Engineer: Let's start with the sequences. The target is the CcgAII protein from Enterobacterales, possibly just one domain of it: MLEHKFKTVRELKDALNECPDDAEIDISELPNNISRHGLTTVFDGKKVLICEYHDYEIINKYRNIFSELSKTEQSRCGCVYEMYQRNLSTAIDGYLSELTQEDKRKVIQLARAEFDYISPEEITEAIRQNQEDGYCSHGLDPNCCPLGCGDI
And this is the 63-residue minibinder we start from: SVEELFEEVKKLHKELFKNPTEENRQKLFEAVRKALESGEFEKLPKKHRRIIEKILEFMNKFF

The predicted pose of the binder on its target:
């Protein structure tokens, strides 16, 4: 992964000179306020991404954090997807509270795209829908839920 | 019978929650595979088939 900050045409030319002429270009969300931290190119060996450098740093930071949370929850949920998703989403919420509103919006986009994030309101609705369909809060037949939901 | 295979899935699923080891996960996955390959899977109630399918999808996604 090669990255090059740029503010000038010269800097952009220098960054692109390190990429194959046939590399595809993609553009992440462009800033309305471009003086924040400047722009960067990011080359992954195949595609050049142009994005705000602060956004790149924030997304990478939280992708790494959420990947570790995901690995933990994958092993702890007993192969019950709803438990995995809720536990991971709740852990993600803890990190969202520390962010500015702008950074939070972008980190939520990451969480939804790559980590199946759902909000607390969506969790509540999913539980309600499961109950309406005759399933326990974990999305399973209550009599077959390993947590004993049908034993009450 | 497929009902016996399903009871084994339930047993191993509870055990995996109690002790989430790779060994217990593989035992559960093997029991799920046996139920699916029994030729009688469609005889299970929809809710029972659903839990087997959910476990399989989870395993294929992450393991």
């Amino acid at each position: 992964m090669l990255e090059h900050k740029f503010k000038t045409v010269r800097e952009l030319k220098d960054a692109l000179n390190e990429c194959p002429d046939d590399a595809e270009i993609d553009i992440s969300e462009l800033p309305n306020n471009i003086s924040r931290h400047g722009l960067t190119t990011v080359f992954d060996g195949k595609k050049v991404l142009i994005c705000e450098y602060h956004d790149y740093e924030i997304i990478n930071k939280y992708r790494n954090i959420f990947s570790e949370l995901s690995k933990t929850e994958q092993s702890r949920c007993g192969c019950v997807y709803e438990m995995y998703q809720r536990n991971l989403s709740t852990a993600i919420d803890g990190y969202l509270s520390e962010l500015t509103q702008e950074d939070k919006r972008k980190v939520i986009q990451l969480a939804r795209a790559e980590f199946d994030y759902i909000s607390p309101e969506e969790i509540t609705e999913a539980i309600r829908q499961n109950q309406e369909d005759g399933y326990c809060s974990h999305g399973l037949d209550p009599n077959c839920c390993p947590l004993g939901c049908g034993d009450i | 019978s497929v009902e016996e295979l399903f009871e084994e899935v339930k047993k191993l699923h509870k055990e995996l929650f109690k002790n989430p080891t790779e060994e217990n996960r593989q035992k559960l996955f093997e029991a799920v595979r046996k139920a699916l390959e029994s030729g009688e899977f469609e005889k299970l109630p929809k809710k029972h088939r659903r839990i087997i399918e959910k476990i399989l999808e989870f395993m294929n996604k992450f393991f």

Engineer: Where does the binder sit?

Analyst: Its three helices cover a surface built from two cysteine-containing loops of the target, C77 to V80 and N143 to L147, plus a helix carrying Y81, E82 and Y84. On the binder side, F6, H13 and F17 on helix 1 face the loops. On helix 3, F58 and F62 lie against the target's Q74 and Y84, while K54 and K61 pair with the target's acids E82 and D116. The structures and the binding outcomes here are all computed, not measured, so only experiments could confirm them.

Engineer: First mutant: H to Q at position 13, on helix 1. Is this edit an upgrade?

Analyst: Yes, a predicted upgrade, and it becomes the parent. Binder H13 uses its side chain to hydrogen-bond the backbone of target G78 and also rests against P146. Q13 does both as well. Since the contacts match, and a few elsewhere even disappear, they don't explain the gain. What they show is that a neutral polar side chain can do histidine's job here.

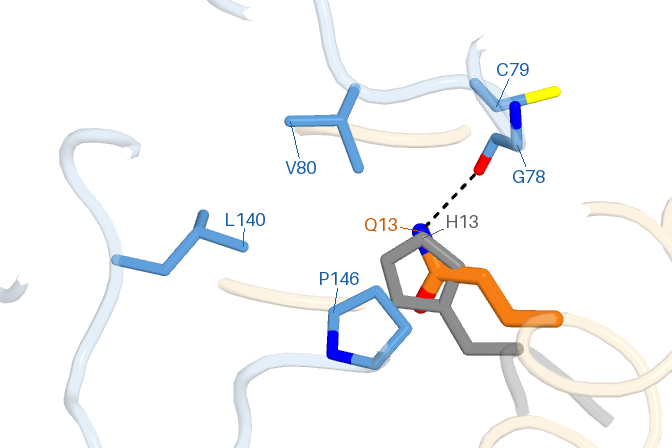
H to Q at position 13, with the old side chain in gray, the new one in orange, and target residues including G78 and P146 in blue. Dashes in these pictures mark polar contacts in a single prediction; the text goes by what most predictions agree on, which may be fewer bonds.

Engineer: Next, F to Y at position 17, one turn further along helix 1. What happens to affinity for the target?

Analyst: Affinity is predicted to hold steady, so the parent stays. Binder F17 sits against target C77, G78 and L147, and Y17 touches the same three. The likely reason is that tyrosine keeps the aromatic ring, and the added hydroxyl is tolerated.

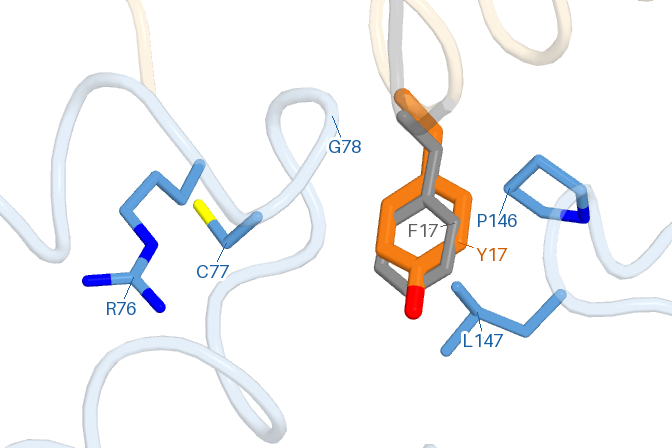
F to Y at position 17, near target residues C77, G78 and L147.

Engineer: Back to position 13, this time Q to M. Does the edit tighten or loosen the modelled complex?

Analyst: It loosens the modelled complex, by a wide margin, and is dropped. M13 still reaches target P146, but the hydrogen bond to the backbone of G78 is gone. Methionine's side chain is a poor hydrogen-bonding partner, which probably accounts for much of the loss. Binder F58 also loses its contacts with the target's Q74 and Y84.

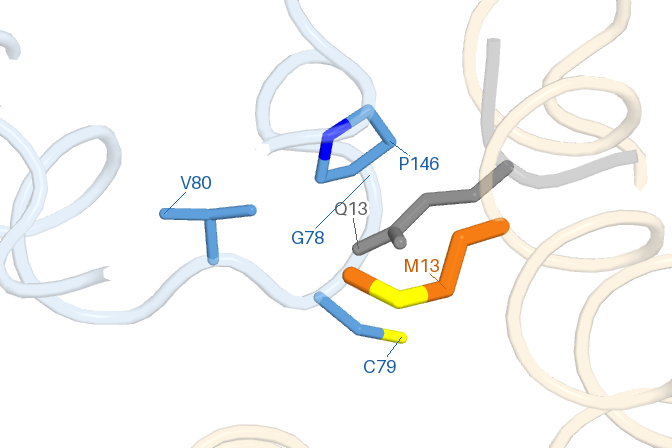
Q to M at position 13, near target residues G78 and P146.

Engineer: Now a double mutant on helix 3: R to K at position 50 and F to Y at position 62. Is the pair an upgrade?

Analyst: No, more of a sidegrade by prediction, so the parent stays. R50 touches target Y135, and K50 loses that contact. Y62 keeps Q74 and Y84 but gives up Y81. Elsewhere, binder K47 gains a salt bridge with target D141. Small gains and losses may be cancelling out, and the pair can't tell us what either edit does alone.

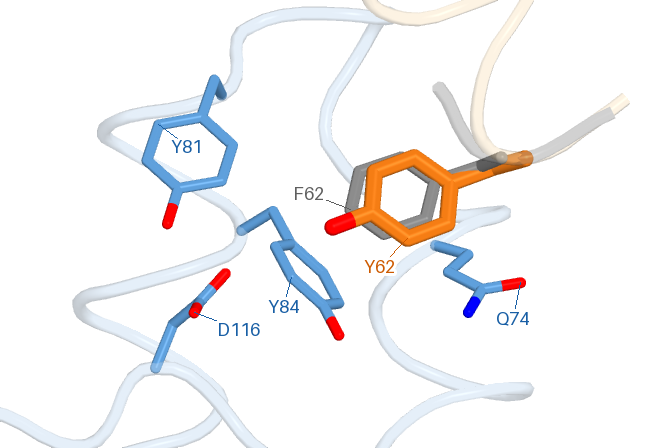
F to Y at position 62, near target residues Q74, Y81 and Y84.

Engineer: R to K at position 25, on helix 2. What happens to affinity?

Analyst: It is predicted to stay level, and the edit isn't kept. R25 only grazes target S75, and K25 makes no lasting contact at all. Both side chains are positively charged and neither has a firm partner, so it makes sense that the swap matters little.

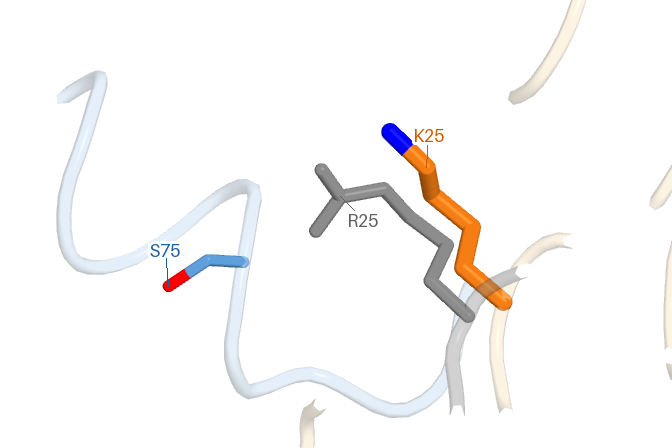
R to K at position 25, near target residue S75.

Engineer: F to L at position 62, alone this time. Tighter or looser?

Analyst: Much looser in the model, so the parent stays. L62 touches the same target residues as F62 did: Q74, Y81 and Y84. What it lacks is the flat aromatic ring, and next to two target tyrosines that is the likeliest cause. The neighbouring salt bridge between binder K61 and target D116 also disappears, which may add to the damage.

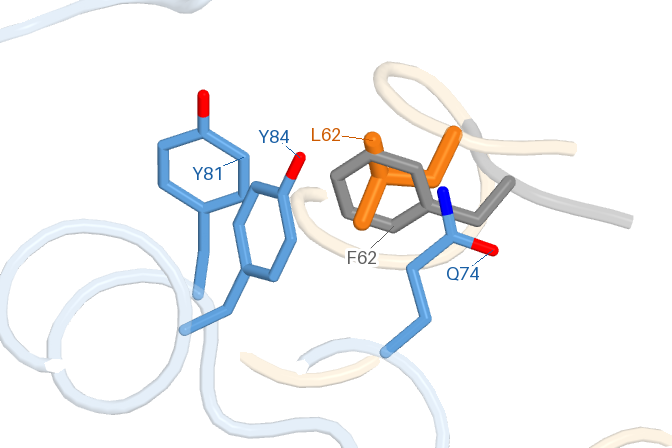
F to L at position 62, near target residues Q74, Y81 and Y84.

Engineer: I to N at position 51, in the middle of helix 3. Is it an upgrade?

Analyst: No, a predicted sidegrade, and it isn't carried forward. I51 leans on target C144, and so does N51. Exchanging a greasy side chain for a polar one of similar size costs nothing visible, which suggests this spot isn't strictly hydrophobic. Binder K10 also picks up a side-chain hydrogen bond to the backbone of target N143.

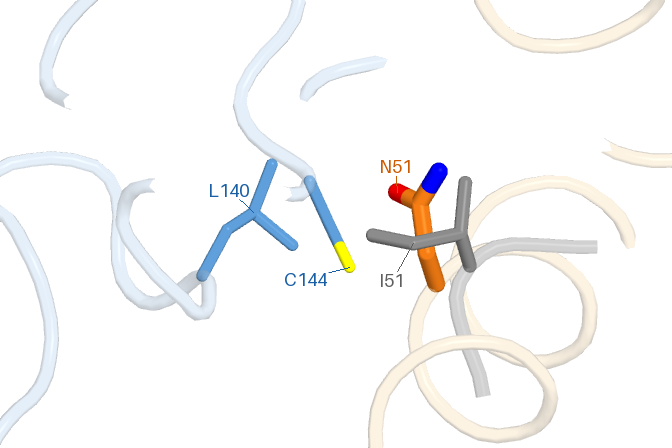
I to N at position 51, near target residues L140 and C144.

Engineer: Position 17 again, now F to M. What does that do to affinity?

Analyst: Affinity is predicted to fall, and the edit is dropped. M17 touches C77, G78 and L147 on the target, exactly as F17 does, so the contact list doesn't account for the drop. Tyrosine held level here and methionine doesn't, which points to the aromatic ring as the thing worth keeping.

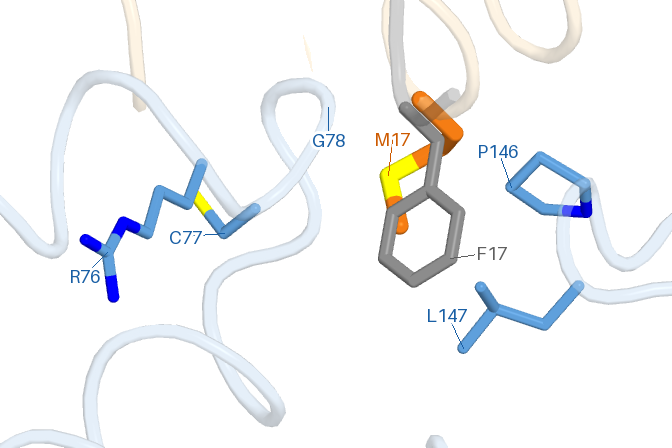
F to M at position 17, near target residues C77, G78 and L147.

Engineer: Another pair: F to Y at position 17 with K to R at position 61, near the end of helix 3. Does the modelled complex tighten or loosen?

Analyst: It tightens in the model, and both edits go into the new parent. Y17 keeps the contacts of F17. R61 keeps the salt bridge with target D116, though it gives up K61's contact with Y81. Binder K47 now pairs with target D141 too. Because Y17 alone was level, R61 or the combination may be responsible, but no mutant tests R61 by itself.

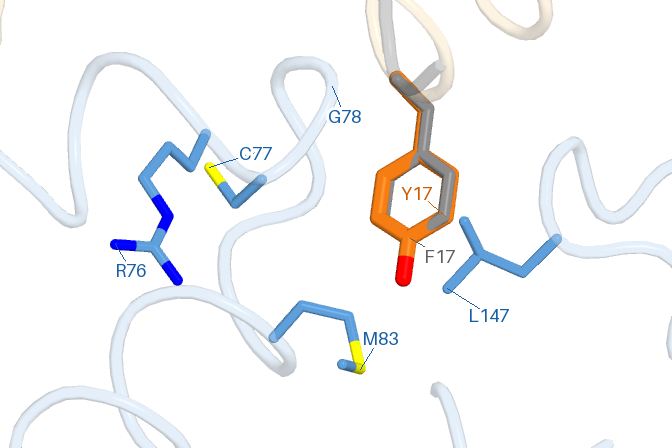
F to Y at position 17, near target residues C77, G78 and L147.

Engineer: K to Q at position 10 on helix 1, together with F to L at position 58 on helix 3. An upgrade?

Analyst: No, a large predicted downgrade, so the parent stays. F58 reaches six target residues: Q74, C77, C79, V80, Y81 and Y84. L58 keeps only C79, V80 and Y81, plausibly because it is smaller and has no ring. Q10 also loses K10's hydrogen bond to the backbone of N143. The two effects can't be separated here.

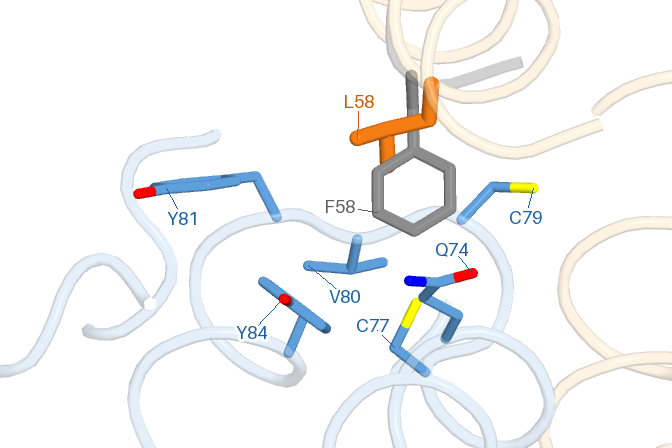
F to L at position 58, near target residues Q74, C77, C79, V80, Y81 and Y84.

Engineer: Then F to H at position 58, alone. What happens to affinity?

Analyst: It is predicted to fall sharply, and the edit is dropped. The model can't place this complex reliably, so there are no new contacts to compare with the six F58 makes. Histidine has a ring, but a smaller and more polar one, which probably suits this largely greasy and aromatic pocket badly.

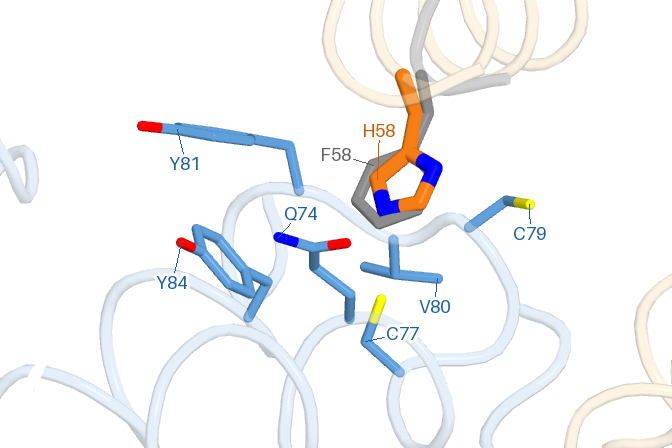
F to H at position 58, near target residues Q74, C77, C79, V80, Y81 and Y84.

Engineer: K to R at position 54, on helix 3. Tighter or looser?

Analyst: Neither; the modelled complex is about as strong as before, and the parent stays. K54 forms a salt bridge with target E82, and R54 forms it too. With the positive charge preserved, a level result is what simple chemistry would suggest. The other contact changes are minor.

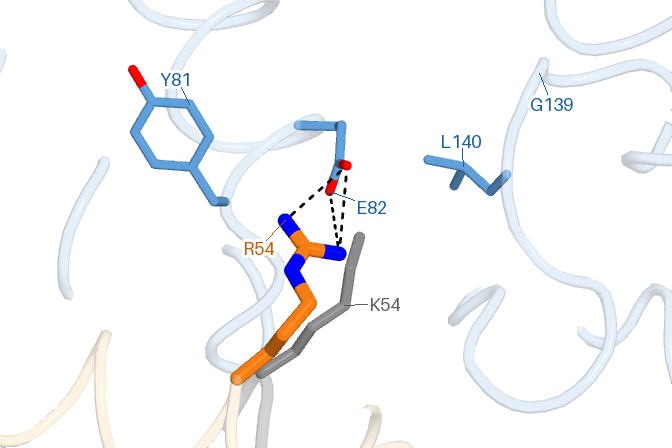
K to R at position 54, near target residues Y81, E82, G139 and L140.

Engineer: Two edits on helix 1: K to V at position 14 and L to F at position 16. Is that an upgrade?

Analyst: No, a predicted downgrade, and neither edit is kept. V14 still touches target P146, and F16 keeps G78 while adding C79. On contacts alone the pair looks harmless, so they don't explain the result. Losing the charge at 14 or adding bulk at 16 could be to blame, but nothing here separates them.

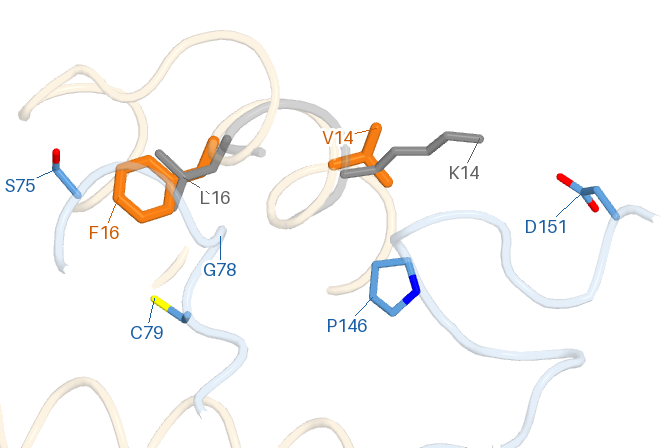
K to V at position 14 and L to F at position 16, near target residues G78, C79 and P146.

Engineer: M to K at position 59, on helix 3. What happens to affinity?

Analyst: Affinity is predicted to rise, and K59 joins the parent. M59 touches target C79, while K59 has no lasting contact with the target. Binder F29 takes up a contact with C79 instead, which may compensate. That doesn't fully explain an improvement, but it does suggest that a greasy side chain isn't needed at 59.

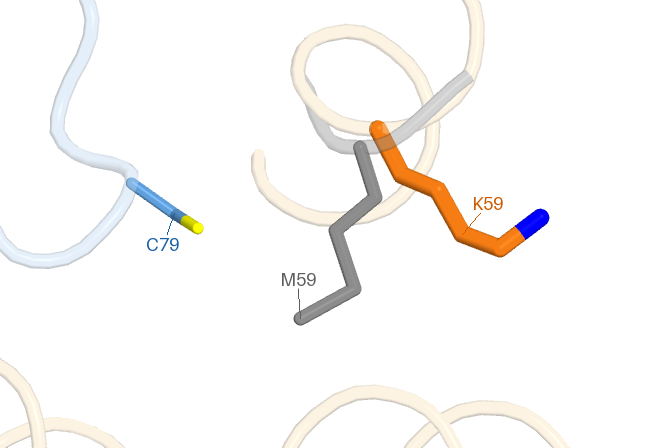
M to K at position 59, near target residue C79.

Engineer: F to L at position 6, near the start of helix 1, with H to Q at position 48 on helix 3. Tighter or looser?

Analyst: Far looser in the model, so the parent stays. F6 rests against target C144, and L6 loses that contact, perhaps because it is smaller. H48 was only at the edge of C144, and Q48 doesn't hold it either. Binder K47 also trades its salt bridge with D141 for other contacts. F6 is the likelier culprit, having had the firmer contact, but the pair leaves that unproven.

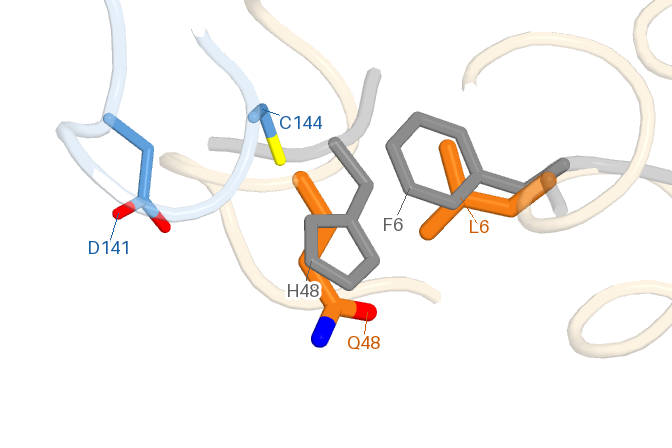
F to L at position 6 and H to Q at position 48, near target residues D141 and C144.

Engineer: L to K at position 5. An upgrade?

Analyst: No, a sidegrade by prediction, and it isn't kept. Neither L5 nor K5 has a lasting contact with the target, which fits the level result. A few contacts appear elsewhere, including a salt bridge between binder K14 and target D151, but they bring no predicted gain.

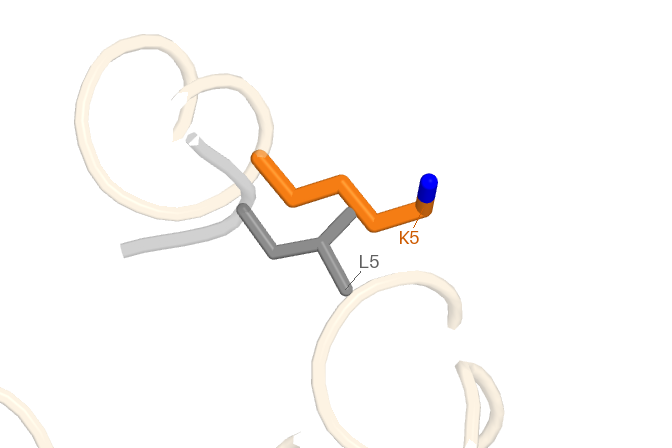
L to K at position 5, with no target residue close enough to be drawn.

Engineer: I to A at position 51, paired with F to Y at position 63, in the tail after helix 3. What happens to affinity?

Analyst: It is predicted to hold steady, so the parent stays. A51 is left only skimming target L140 and C144, where I51 had a firm contact with C144. Y63 likewise loosens its hold on Q74. Binder H48 moves onto C144, which may make up for some of this.

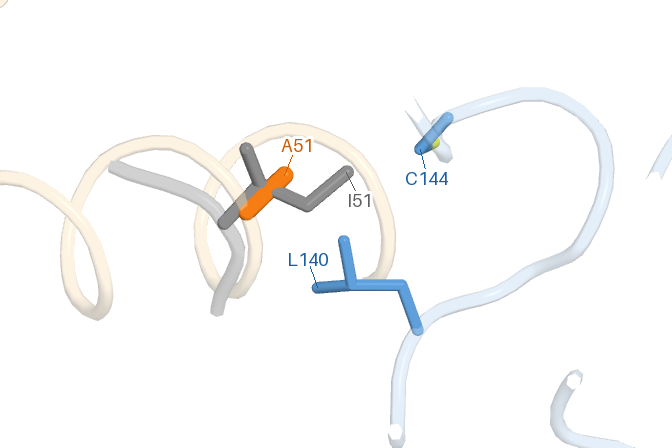
I to A at position 51, near target residues L140 and C144.

Engineer: And I to A at position 51 by itself?

Analyst: Neither tighter nor looser in the model, so the parent is unchanged. A51 just brushes target C144, and binder R50 loses its contacts with Y135 and G139. The level result suggests that the bulk of I51 contributes little to predicted binding.

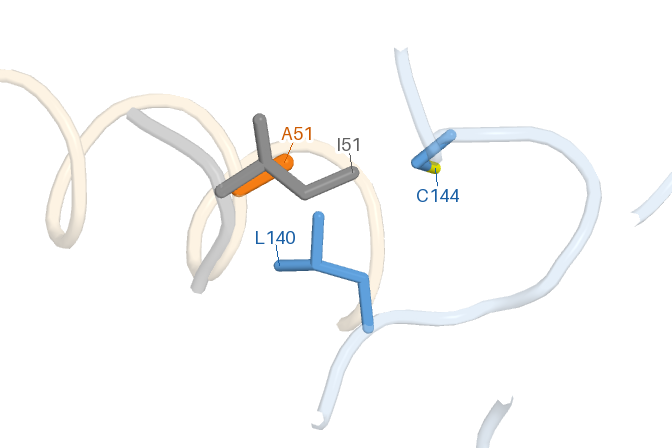
I to A at position 51, near target residues L140 and C144.

Engineer: So which design finishes best?

Analyst: The parent carrying Q13, Y17, R61 and K59, which is predicted to bind far better than the starting design: SVEELFEEVKKLQKELYKNPTEENRQKLFEAVRKALESGEFEKLPKKHRRIIEKILEFKNRFF

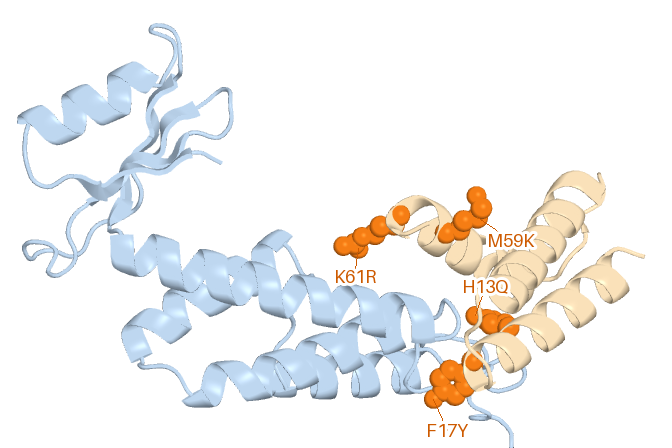
The whole final complex, with the target in pale blue, the binder in pale orange, and the side chains that differ from the start as orange spheres.

Engineer: What does this target want from a binder, then?

Analyst: The predictions favor aromatic side chains at the core. Position 58 wants phenylalanine: histidine fails there, and leucine fails in a pair. Position 62 wants an aromatic, since leucine alone is costly, while tyrosine is level alongside K50. Position 17 accepts phenylalanine or tyrosine but not methionine. F6 looks worth keeping, though its only test came with a second edit.

Position 13 needs a side chain that can hydrogen-bond the backbone of G78. Glutamine does best, and methionine is a clear mistake. Around the rim, positive charges suit the target's acids: lysine or arginine at 54 for E82, and arginine at 61 for D116, although R61 was only tested together with Y17. Lysine is also favored at 59, for reasons the contacts leave open.

Positions 5, 25 and 51 are forgiving, so they offer little to gain from the swaps tried. The main things to avoid are trimming the aromatics at 58 and 62, and putting a purely greasy side chain at 13. Changing 14 and 16 together is also unfavorable, with the cause unresolved.